Nanobody variants against a Cellulomonas TfoX N-terminal domain-containing protein

Target sequence: MSDRSTHAAAEERLDRVAAGFADVPGVTLPSAGPRHFGTATLRVQGRIAAFTPGEHLVVKLPSDRVAELVTAGTGRPFPSGRPPMREWVEIVSDDVDAWHAYVAEALAYVGG

Starting nanobody sequence: DVQLVESGGGLVQAGGSLRLSCAASGFTFSTAFMYWGRQAPGKGREWVSMISNKGNIKAYASSVKGRFTISRDNAKNTLYLQMNNLKPEDTALYYCAKTTDPPSGSGYSWGQGTQVTVSS

This is the structural model for those sequences.
């Protein structure tokens, strides 16, 4: 019950955040696009920029930015097992304004 | 250390236009993603628009899309919001922001704001 409720809340939060980026060229909103690991994804140019595989936001960022976030404790390696992917990071915060910021970074990186 | 100073607000009739400016200092403006937000009386903060560091990615809240245009001048460390076809529901304190890395709360560092009042 709680795990599926918390995952649903994270998906809803990403949907809210992503809606503000609907006019970014090449964006596919989570509600409109294909799923990944059973989870709706935010895409740009067909590539995944952000999704919520559990309770937290996971975004694609440059590897040096990922390392910076992990060192600061604001991000965690994703996936949590070994080996972590160098350009993916789980965001610790649930703050919707923080999610806006990280989604903007991911769209800028992935959409190039 | 970060300073964001908004200007350009005022009283305008519905259908009118205003251009807001945000003067930035205390950080490397050209590498920062920049945002406009607003807060109407008795309401929470509302995200309005964002622009990437290079200015090539812009996003807007659905309530302002087609009427507002965000832009930046990296040589002048200045962020702009052109607001056209203003409506009474656009009445708010408008503030600019840049991201701050957590744990500082909302993920933004804000200016003090400039008041926009749209009369019907």
């Amino acid at each position: 019950m709680s795990d599926r409720s918390t995952h649903a809340a994270a998906e809803e939060r990403l949907d809210r955040v992503a809606a503000g980026f609907a006019d970014v060229p090449g964006v596919t909103l989570p509600s409109a696009g294909p799923r990944h690991f059973g989870t709706a994804t935010l895409r740009v140019q067909g590539r995944i920029a952000a999704f919520t595989p559990g309770e937290h936001l996971v975004v694609k960022l440059p590897s040096d930015r990922v390392a910076e976030l992990v060192t600061a404790g604001t991000g965690r390696p994703f996936p949590s097992g070994r080996p972590p992917m160098r350009e993916w990071v789980e965001i610790v915060s649930d703050d919707v304004d923080a999610w806006h910021a990280y989604v903007a970074e991911a769209l800028a990186y992935v959409g190039g | 250390d970060v300073q964001l100073v908004e200007s350009g607000g005022g009283l305008v009739q519905a259908g009118g236009s205003l251009r807001l400016s945000c003067a930035a200092s205390g950080f490397t403006f050209s590498t920062a993603f920049m945002y406009w937000g607003r807060q109407a009386p008795g309401k929470g903060r509302e995200w309005v628009s964002m622009i990437s560091n290079k200015g090539n990615i812009k996003a807007y809240a659905s309530s302002v899309k087609g009427r507002f245009t965000i832009s930046r001048d990296n040589a002048k460390n200045t962020l702009y919001l052109q607001m056209n076809n203003l409506k009474p529901e656009d009445t708010a304190l408008y503030y600019c922001a840049k991201t701050t890395d957590p744990p500082s709360g909302s993920g933004y560092s804000w200016g003090q704001g400039t008041q926009v009042t749209v009369s019907s």

The site on this TfoX N-terminal domain-containing protein centers on a helix bearing target residues D97, H100, A101, A104 and A108. Beside it lie two more target stretches, A19 to V24 and R65 to T74. The starting binder meets the site with its framework and its three variable loops, CDR1, CDR2 and CDR3. Residues are numbered sequentially along each chain, without an antibody scheme.

All structures here, and every verdict on whether a change helps, harms or leaves binding alone, are computed rather than measured.

1. Problem: What does K58N/Y108R, with one change in CDR2 and one in CDR3, do to the starting design? Solution: The pair is computed to be unfavorable, so the start remains the best design so far. Binder Y108 originally rests against target D97, while binder K58 only grazes target V24. Arginine might seem a natural partner for aspartate, but the variant cannot be placed reliably on the target. Lost aromatic packing is one possible cause, though neither change is tested alone.

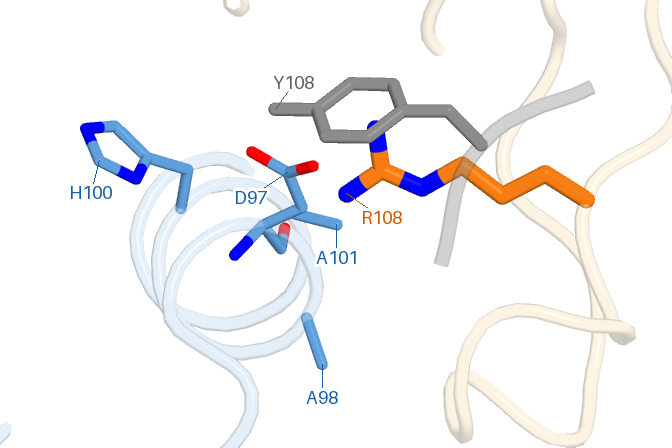
Y108R is shown with the old side chain in gray, the new one in orange, and target D97, A98, H100 and A101 in blue. These views use one predicted model apiece and draw its polar contacts as dashes; a bond that most other predictions lack is treated as absent in the text.

2. Problem: How does Y35N/K58I, in CDR1 and CDR2, compare with the start? Solution: It is computed to be about neutral and is not carried forward. Binder Y35 lightly brushes target H100, A101 and A104, and binder K58 is similarly peripheral. Neither replacement holds a contact. Elsewhere, binder P102 gains packing with target A72, and binder Y108 engages target H100 and A101, but binder Y60 loses its backbone hydrogen bond to target G20. These shifts may cancel out.

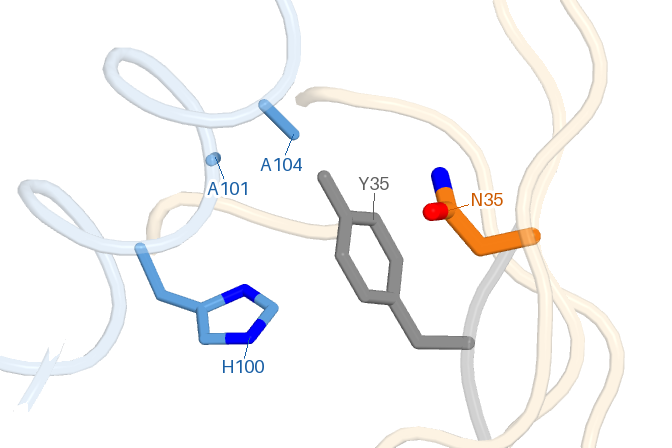
Y35N is shown beside target H100, A101 and A104.

3. Problem: What follows from I57L, which moves a side-chain branch in CDR2? Solution: This change is computed to be strongly favorable and gives the new best design so far. Isoleucine packs against target V24 and A108; leucine keeps both and also reaches target F21, A104 and L107. Branching farther from the backbone seems to suit this nonpolar patch. Binder N56 adds a hydrogen bond to the backbone of target A108, while binder M50 and Y60 lose their contacts with target A104 and G20, respectively.

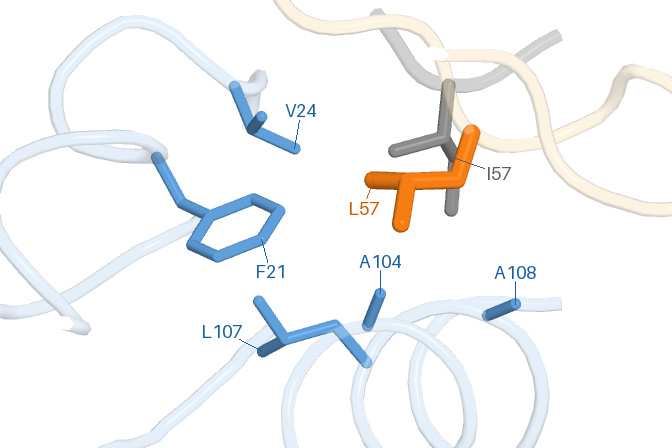
I57L is shown among target F21, V24, A104, L107 and A108.

4. Problem: With L57 in place, how does G105L in CDR3 fare? Solution: The result is computed to be strongly unfavorable, and glycine stays. Binder G105 skims target D95, D97 and A98, whereas the leucine variant has no dependable bound arrangement. Glycine takes little room and allows unusual backbone angles, and the loop may need either property here.

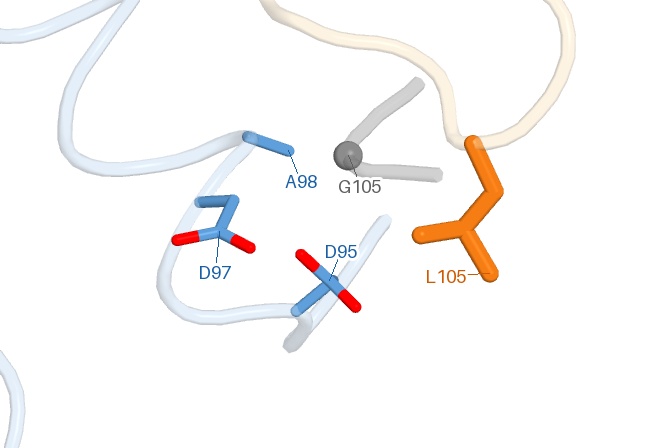
G105L is laid onto the earlier design's pose, near target D95, D97 and A98.

5. Problem: What about an aromatic ring at the same position, G105F? Solution: It too is computed to be strongly unfavorable and is dropped. Glycine's light contact with target D95, D97 and A98 again gives way to an uncertain placement. Both replacements suggest that a bulky nonpolar group is poorly suited to this acidic edge of the site.

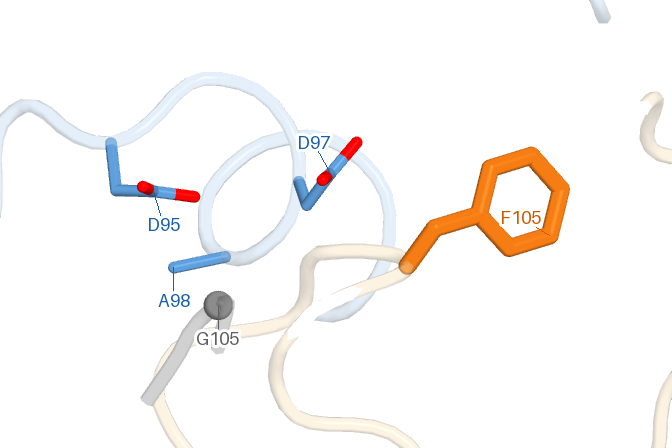
G105F is laid onto the earlier design's pose, with target D95, D97 and A98 drawn.

6. Problem: How does the L57 design respond to Y35Q in CDR1? Solution: Glutamine is computed to be highly unfavorable, so tyrosine remains. Binder Y35 makes only glancing contact with target H100 and A101, yet the variant cannot be positioned with confidence. Those faint contacts do not explain so large an effect, especially as asparagine is tolerated alongside K58I in the starting design.

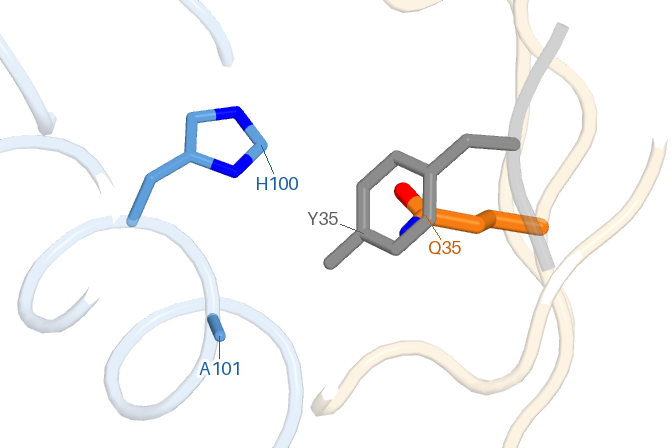
Y35Q is shown next to target H100 and A101.

7. Problem: What happens when G107P puts a proline into CDR3? Solution: The variant is computed to be strongly favorable, and P107 joins L57 in the best design so far. Glycine has no lasting target contact here, while the proline ring lies against target D97 and A98. Binder D101 now packs against target L69 and forms a backbone hydrogen bond with target T74 and another hydrogen bond with target Y102, although binder P103 loses its packing on that tyrosine. Proline restricts the backbone, so it plausibly holds the loop in a shape that brings binder D101 to these partners.

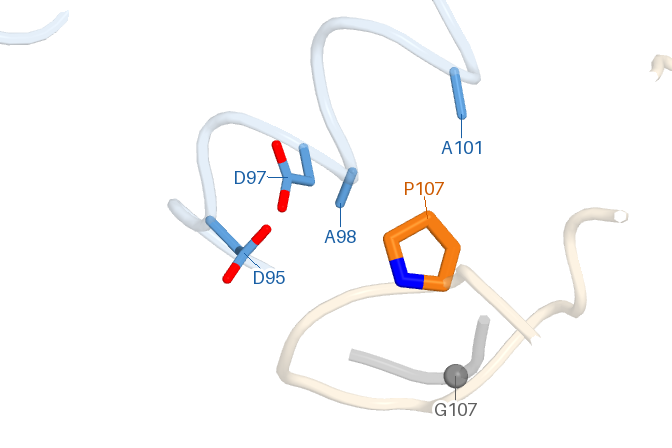
G107P is shown with target D95, D97, A98 and A101, the old binder laid onto the new pose.

8. Problem: What is the effect of adding S104Y/G105P to the same loop? Solution: Together they are computed to be strongly unfavorable, and neither is kept. Binder S104 and G105 sit at the fringe of target S93, with the glycine also near target D95 and A98. Neither new residue settles on the target. Binder Y108 gains a hydrogen bond to the backbone of target D97, but binder D101 loses target L69, T74 and Y102. The pair probably reshapes the loop, though the share of each change is unknown.

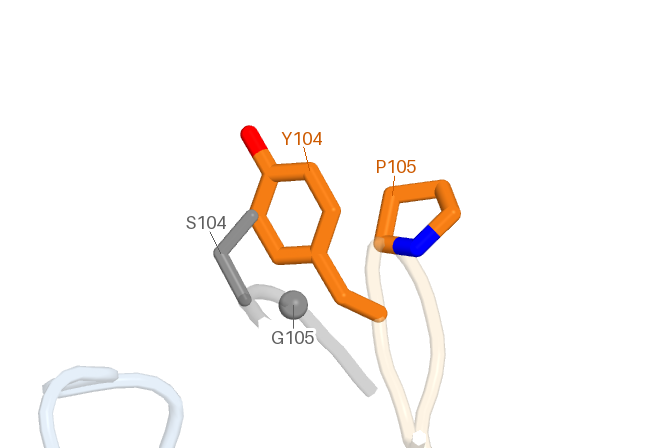
S104Y/G105P is shown with the old binder laid onto the new pose and no target residue within drawing range.

9. Problem: How does L57V/P107D, in CDR2 and CDR3, compare with the best design so far? Solution: It is computed to be unfavorable by a wide margin, so L57 and P107 stay. The shorter valine retains target F21, L107 and A108 but misses V24. Aspartate gives up proline's packing on target D97 and A98 and may be repelled by that acidic region. Binder D101 again loses target L69, T74 and Y102, and new contacts from binder Y60, P102 and P103 apparently fail to compensate. Either change could dominate.

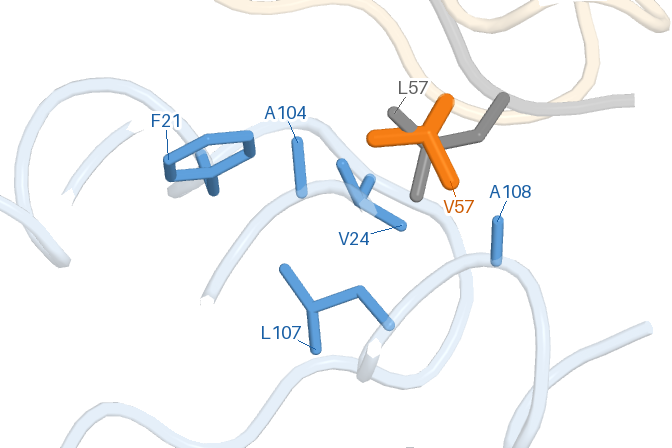
L57V is shown with target F21, V24, A104, L107 and A108.

10. Problem: What does enlarging a CDR2 side chain through A59Y do? Solution: The change is computed to be strongly unfavorable and is set aside. The methyl group of binder A59 sits against target F21, and with tyrosine no trustworthy complex emerges. Two aromatic rings can pack well given room, but this spot probably lacks the space.

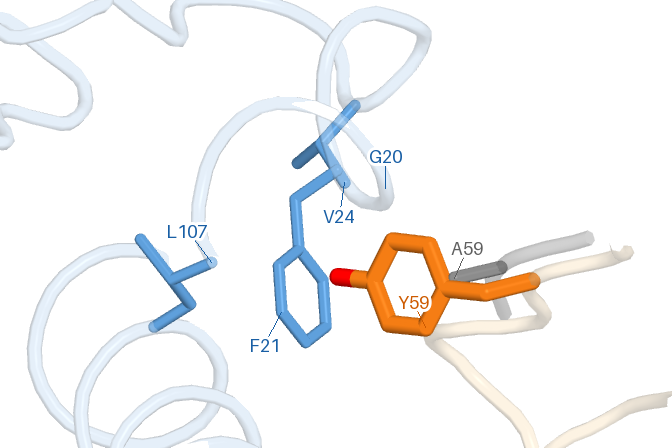
A59Y is shown near target G20, F21, V24 and L107.

11. Problem: How does L57M/Y108F, a conservative pair in CDR2 and CDR3, turn out? Solution: It is computed to be favorable, and the best design so far now carries M57, P107 and F108. Methionine keeps leucine's contacts with target F21, V24, L107 and A108 and picks up A104, which leucine no longer reaches in the preceding design. Its flexible chain may follow the patch more closely. Binder F108 lies against target D97 as tyrosine does, and binder Y35 gains packing and a hydrogen bond with target H100. The credit belongs to the pair.

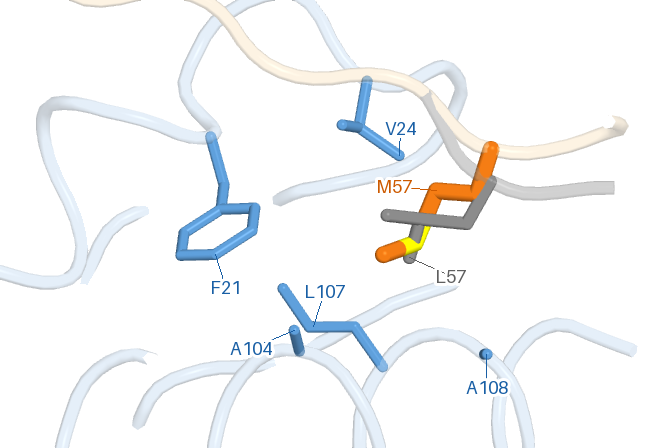
L57M is shown among target F21, V24, A104, L107 and A108.

12. Problem: What comes of adding a methyl group to CDR3 through S106T? Solution: Threonine is computed to be strongly unfavorable, and serine is retained. Binder S106 just reaches target D95 and D97, whereas threonine makes no consistent contact. The backbone hydrogen bond between binder D101 and target T74 also disappears, suggesting that this position matters through the shape of the loop.

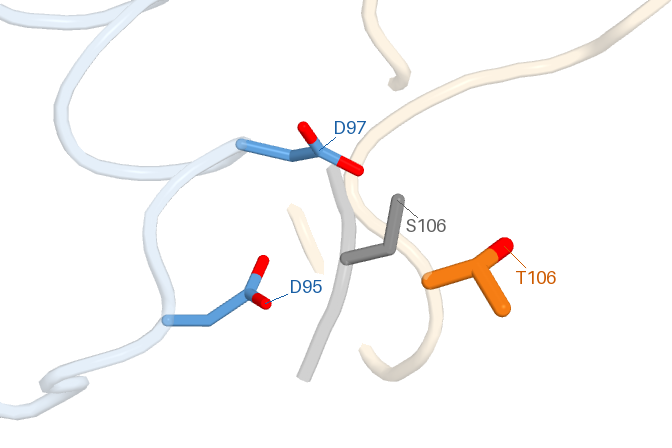
S106T is shown beside target D95 and D97.

13. Problem: How do two larger side chains, Y35W/P107K in CDR1 and CDR3, fare? Solution: The combination is computed to be unfavorable and is not adopted. Tryptophan spreads over target H100, A101 and A104 but lacks tyrosine's hydrogen bond to H100. Lysine keeps proline's contacts with target D97 and A98, adds target A101 and Y102, and hydrogen bonds to the latter. However, it brings a positive charge near target R65, and binder P102 loses its backbone hydrogen bond with target T74. Repulsion, lost bonds or a looser loop may outweigh the extra packing.

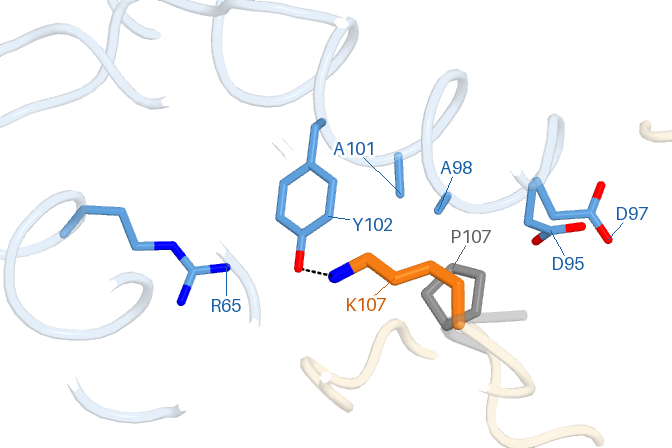
P107K is shown with target R65, D95, D97, A98, A101 and Y102.

14. Problem: What does removing a CDR3 charge through D101Q do? Solution: This variant is computed to be strongly unfavorable, so aspartate stays. Binder D101 lies near the like-charged target E105, but it also forms a salt bridge with target R65, packs against L69 and hydrogen bonds with T74 and Y102. Glutamine manages only a hydrogen bond to target R65, and binder M50 loses target A104. The network around the aspartate seems worth much more than any relief from repulsion.

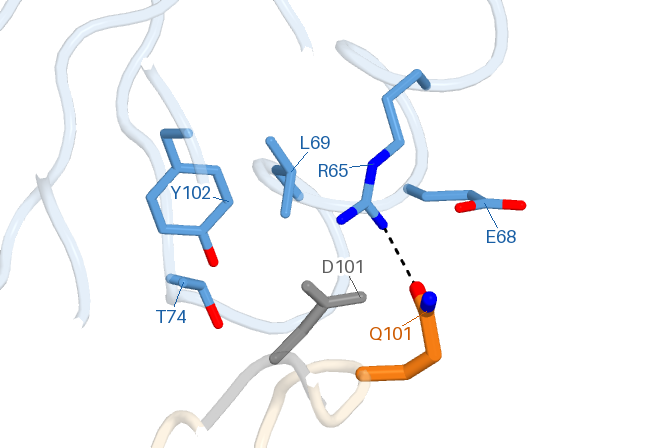
D101Q is shown with target R65, E68, L69, T74 and Y102.

15. Problem: How does a smaller ring in CDR1, Y35H, compare? Solution: Histidine is computed to be unfavorable, leaving the best design so far unchanged. Binder Y35 packs and hydrogen bonds with target H100, while histidine merely brushes target H100 and A101, perhaps for lack of reach. Binder M57 also loses target F21, and binder D101 loses target R65 and L69. Gains by binder Y60, K65 and T99 suggest that the whole binder shifts somewhat.

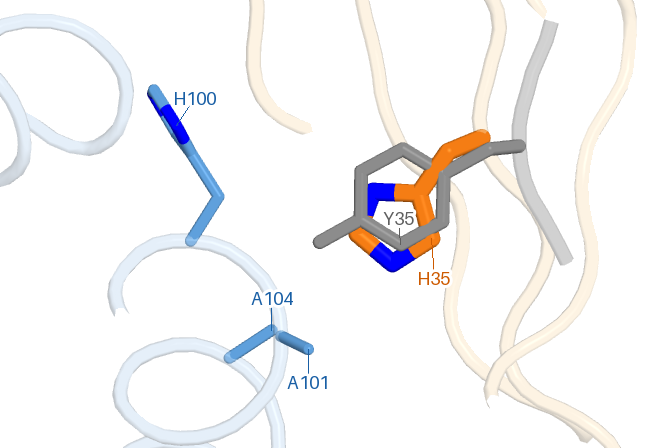
Y35H is shown next to target H100, A101 and A104.

16. Problem: What happens when S106A removes a hydroxyl from CDR3? Solution: The effect is computed to be highly unfavorable, and serine again stays. Its slight contact with target D95 and D97 vanishes, binder Y35 loses its hold on target H100, and binder D101 leaves target L69. Since threonine keeps a hydroxyl and also fares poorly, the loop may depend on both the polarity and the small size of serine.

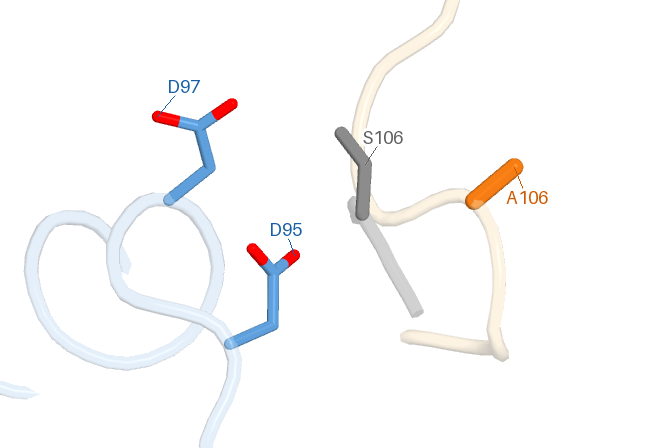
S106A is shown near target D95 and D97.

17. Problem: How does a small polar side chain, D101S, serve in CDR3? Solution: It is computed to be strongly unfavorable and is discarded. The aspartate's links to target R65, L69, T74 and Y102 are replaced by faint contact with target R65 and E68. Binder Y35, M57 and P102 lose interactions too, although binder Y60 regains its bond to target G20. Both neutral replacements fall short, which points to a need for aspartate's charge, its geometry or both.

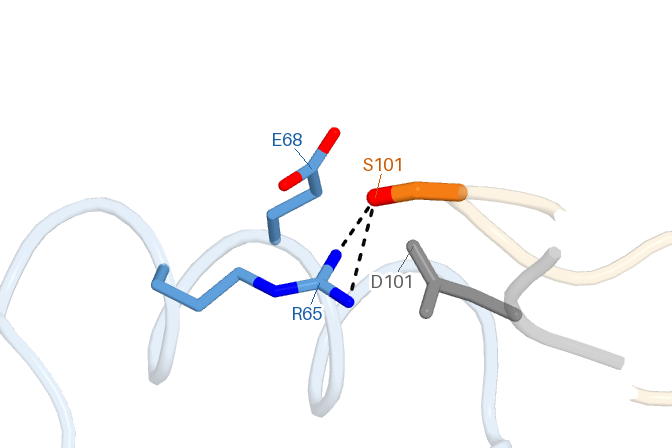
D101S is shown with target R65 and E68, the old binder laid onto the new pose.

The best design overall is variant 11, which differs from the start by I57M/G107P/Y108F. Against the start it is computed to be strongly favorable, and its interface is predicted with confidence.

Final nanobody sequence: DVQLVESGGGLVQAGGSLRLSCAASGFTFSTAFMYWGRQAPGKGREWVSMISNKGNMKAYASSVKGRFTISRDNAKNTLYLQMNNLKPEDTALYYCAKTTDPPSGSPFSWGQGTQVTVSS

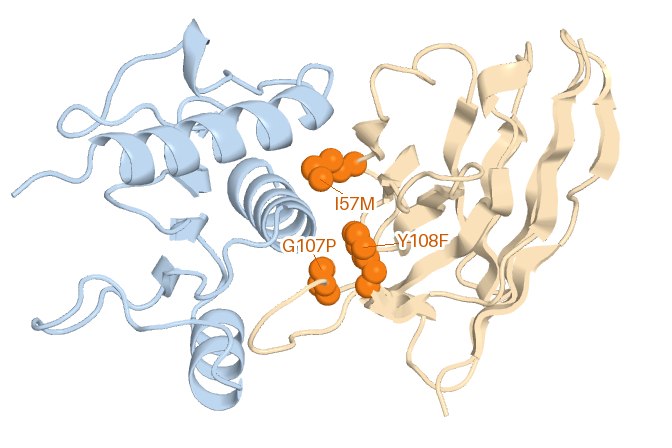
The whole final complex has the target in pale blue, the binder in pale orange and the side chains that differ from the start as orange spheres.

The predictions favor a binder that covers the nonpolar patch of target F21, V24, A104, L107 and A108 from position 57. Leucine serves much better than isoleucine there, and methionine paired with F108 does best. In CDR3, they favor proline at binder 107 against target D97 and A98, an aromatic ring at binder 108, and aspartate at binder 101 to link target R65, L69, T74 and Y102. Tyrosine is preferred at binder 35, where it meets target H100. Binder F33, W47 and M50 supply further packing, and binder K65 pairs with target D23, though these positions are untested.

The predictions also favor keeping binder A59 and G105 small and leaving serine at binder 106. They argue against neutralizing binder D101 and, less firmly because those changes come in pairs, against a charge at binder 107 or 108. Even CDR3 residues that hardly meet the target call for care, since changing them can undo modelled contacts elsewhere in the loop.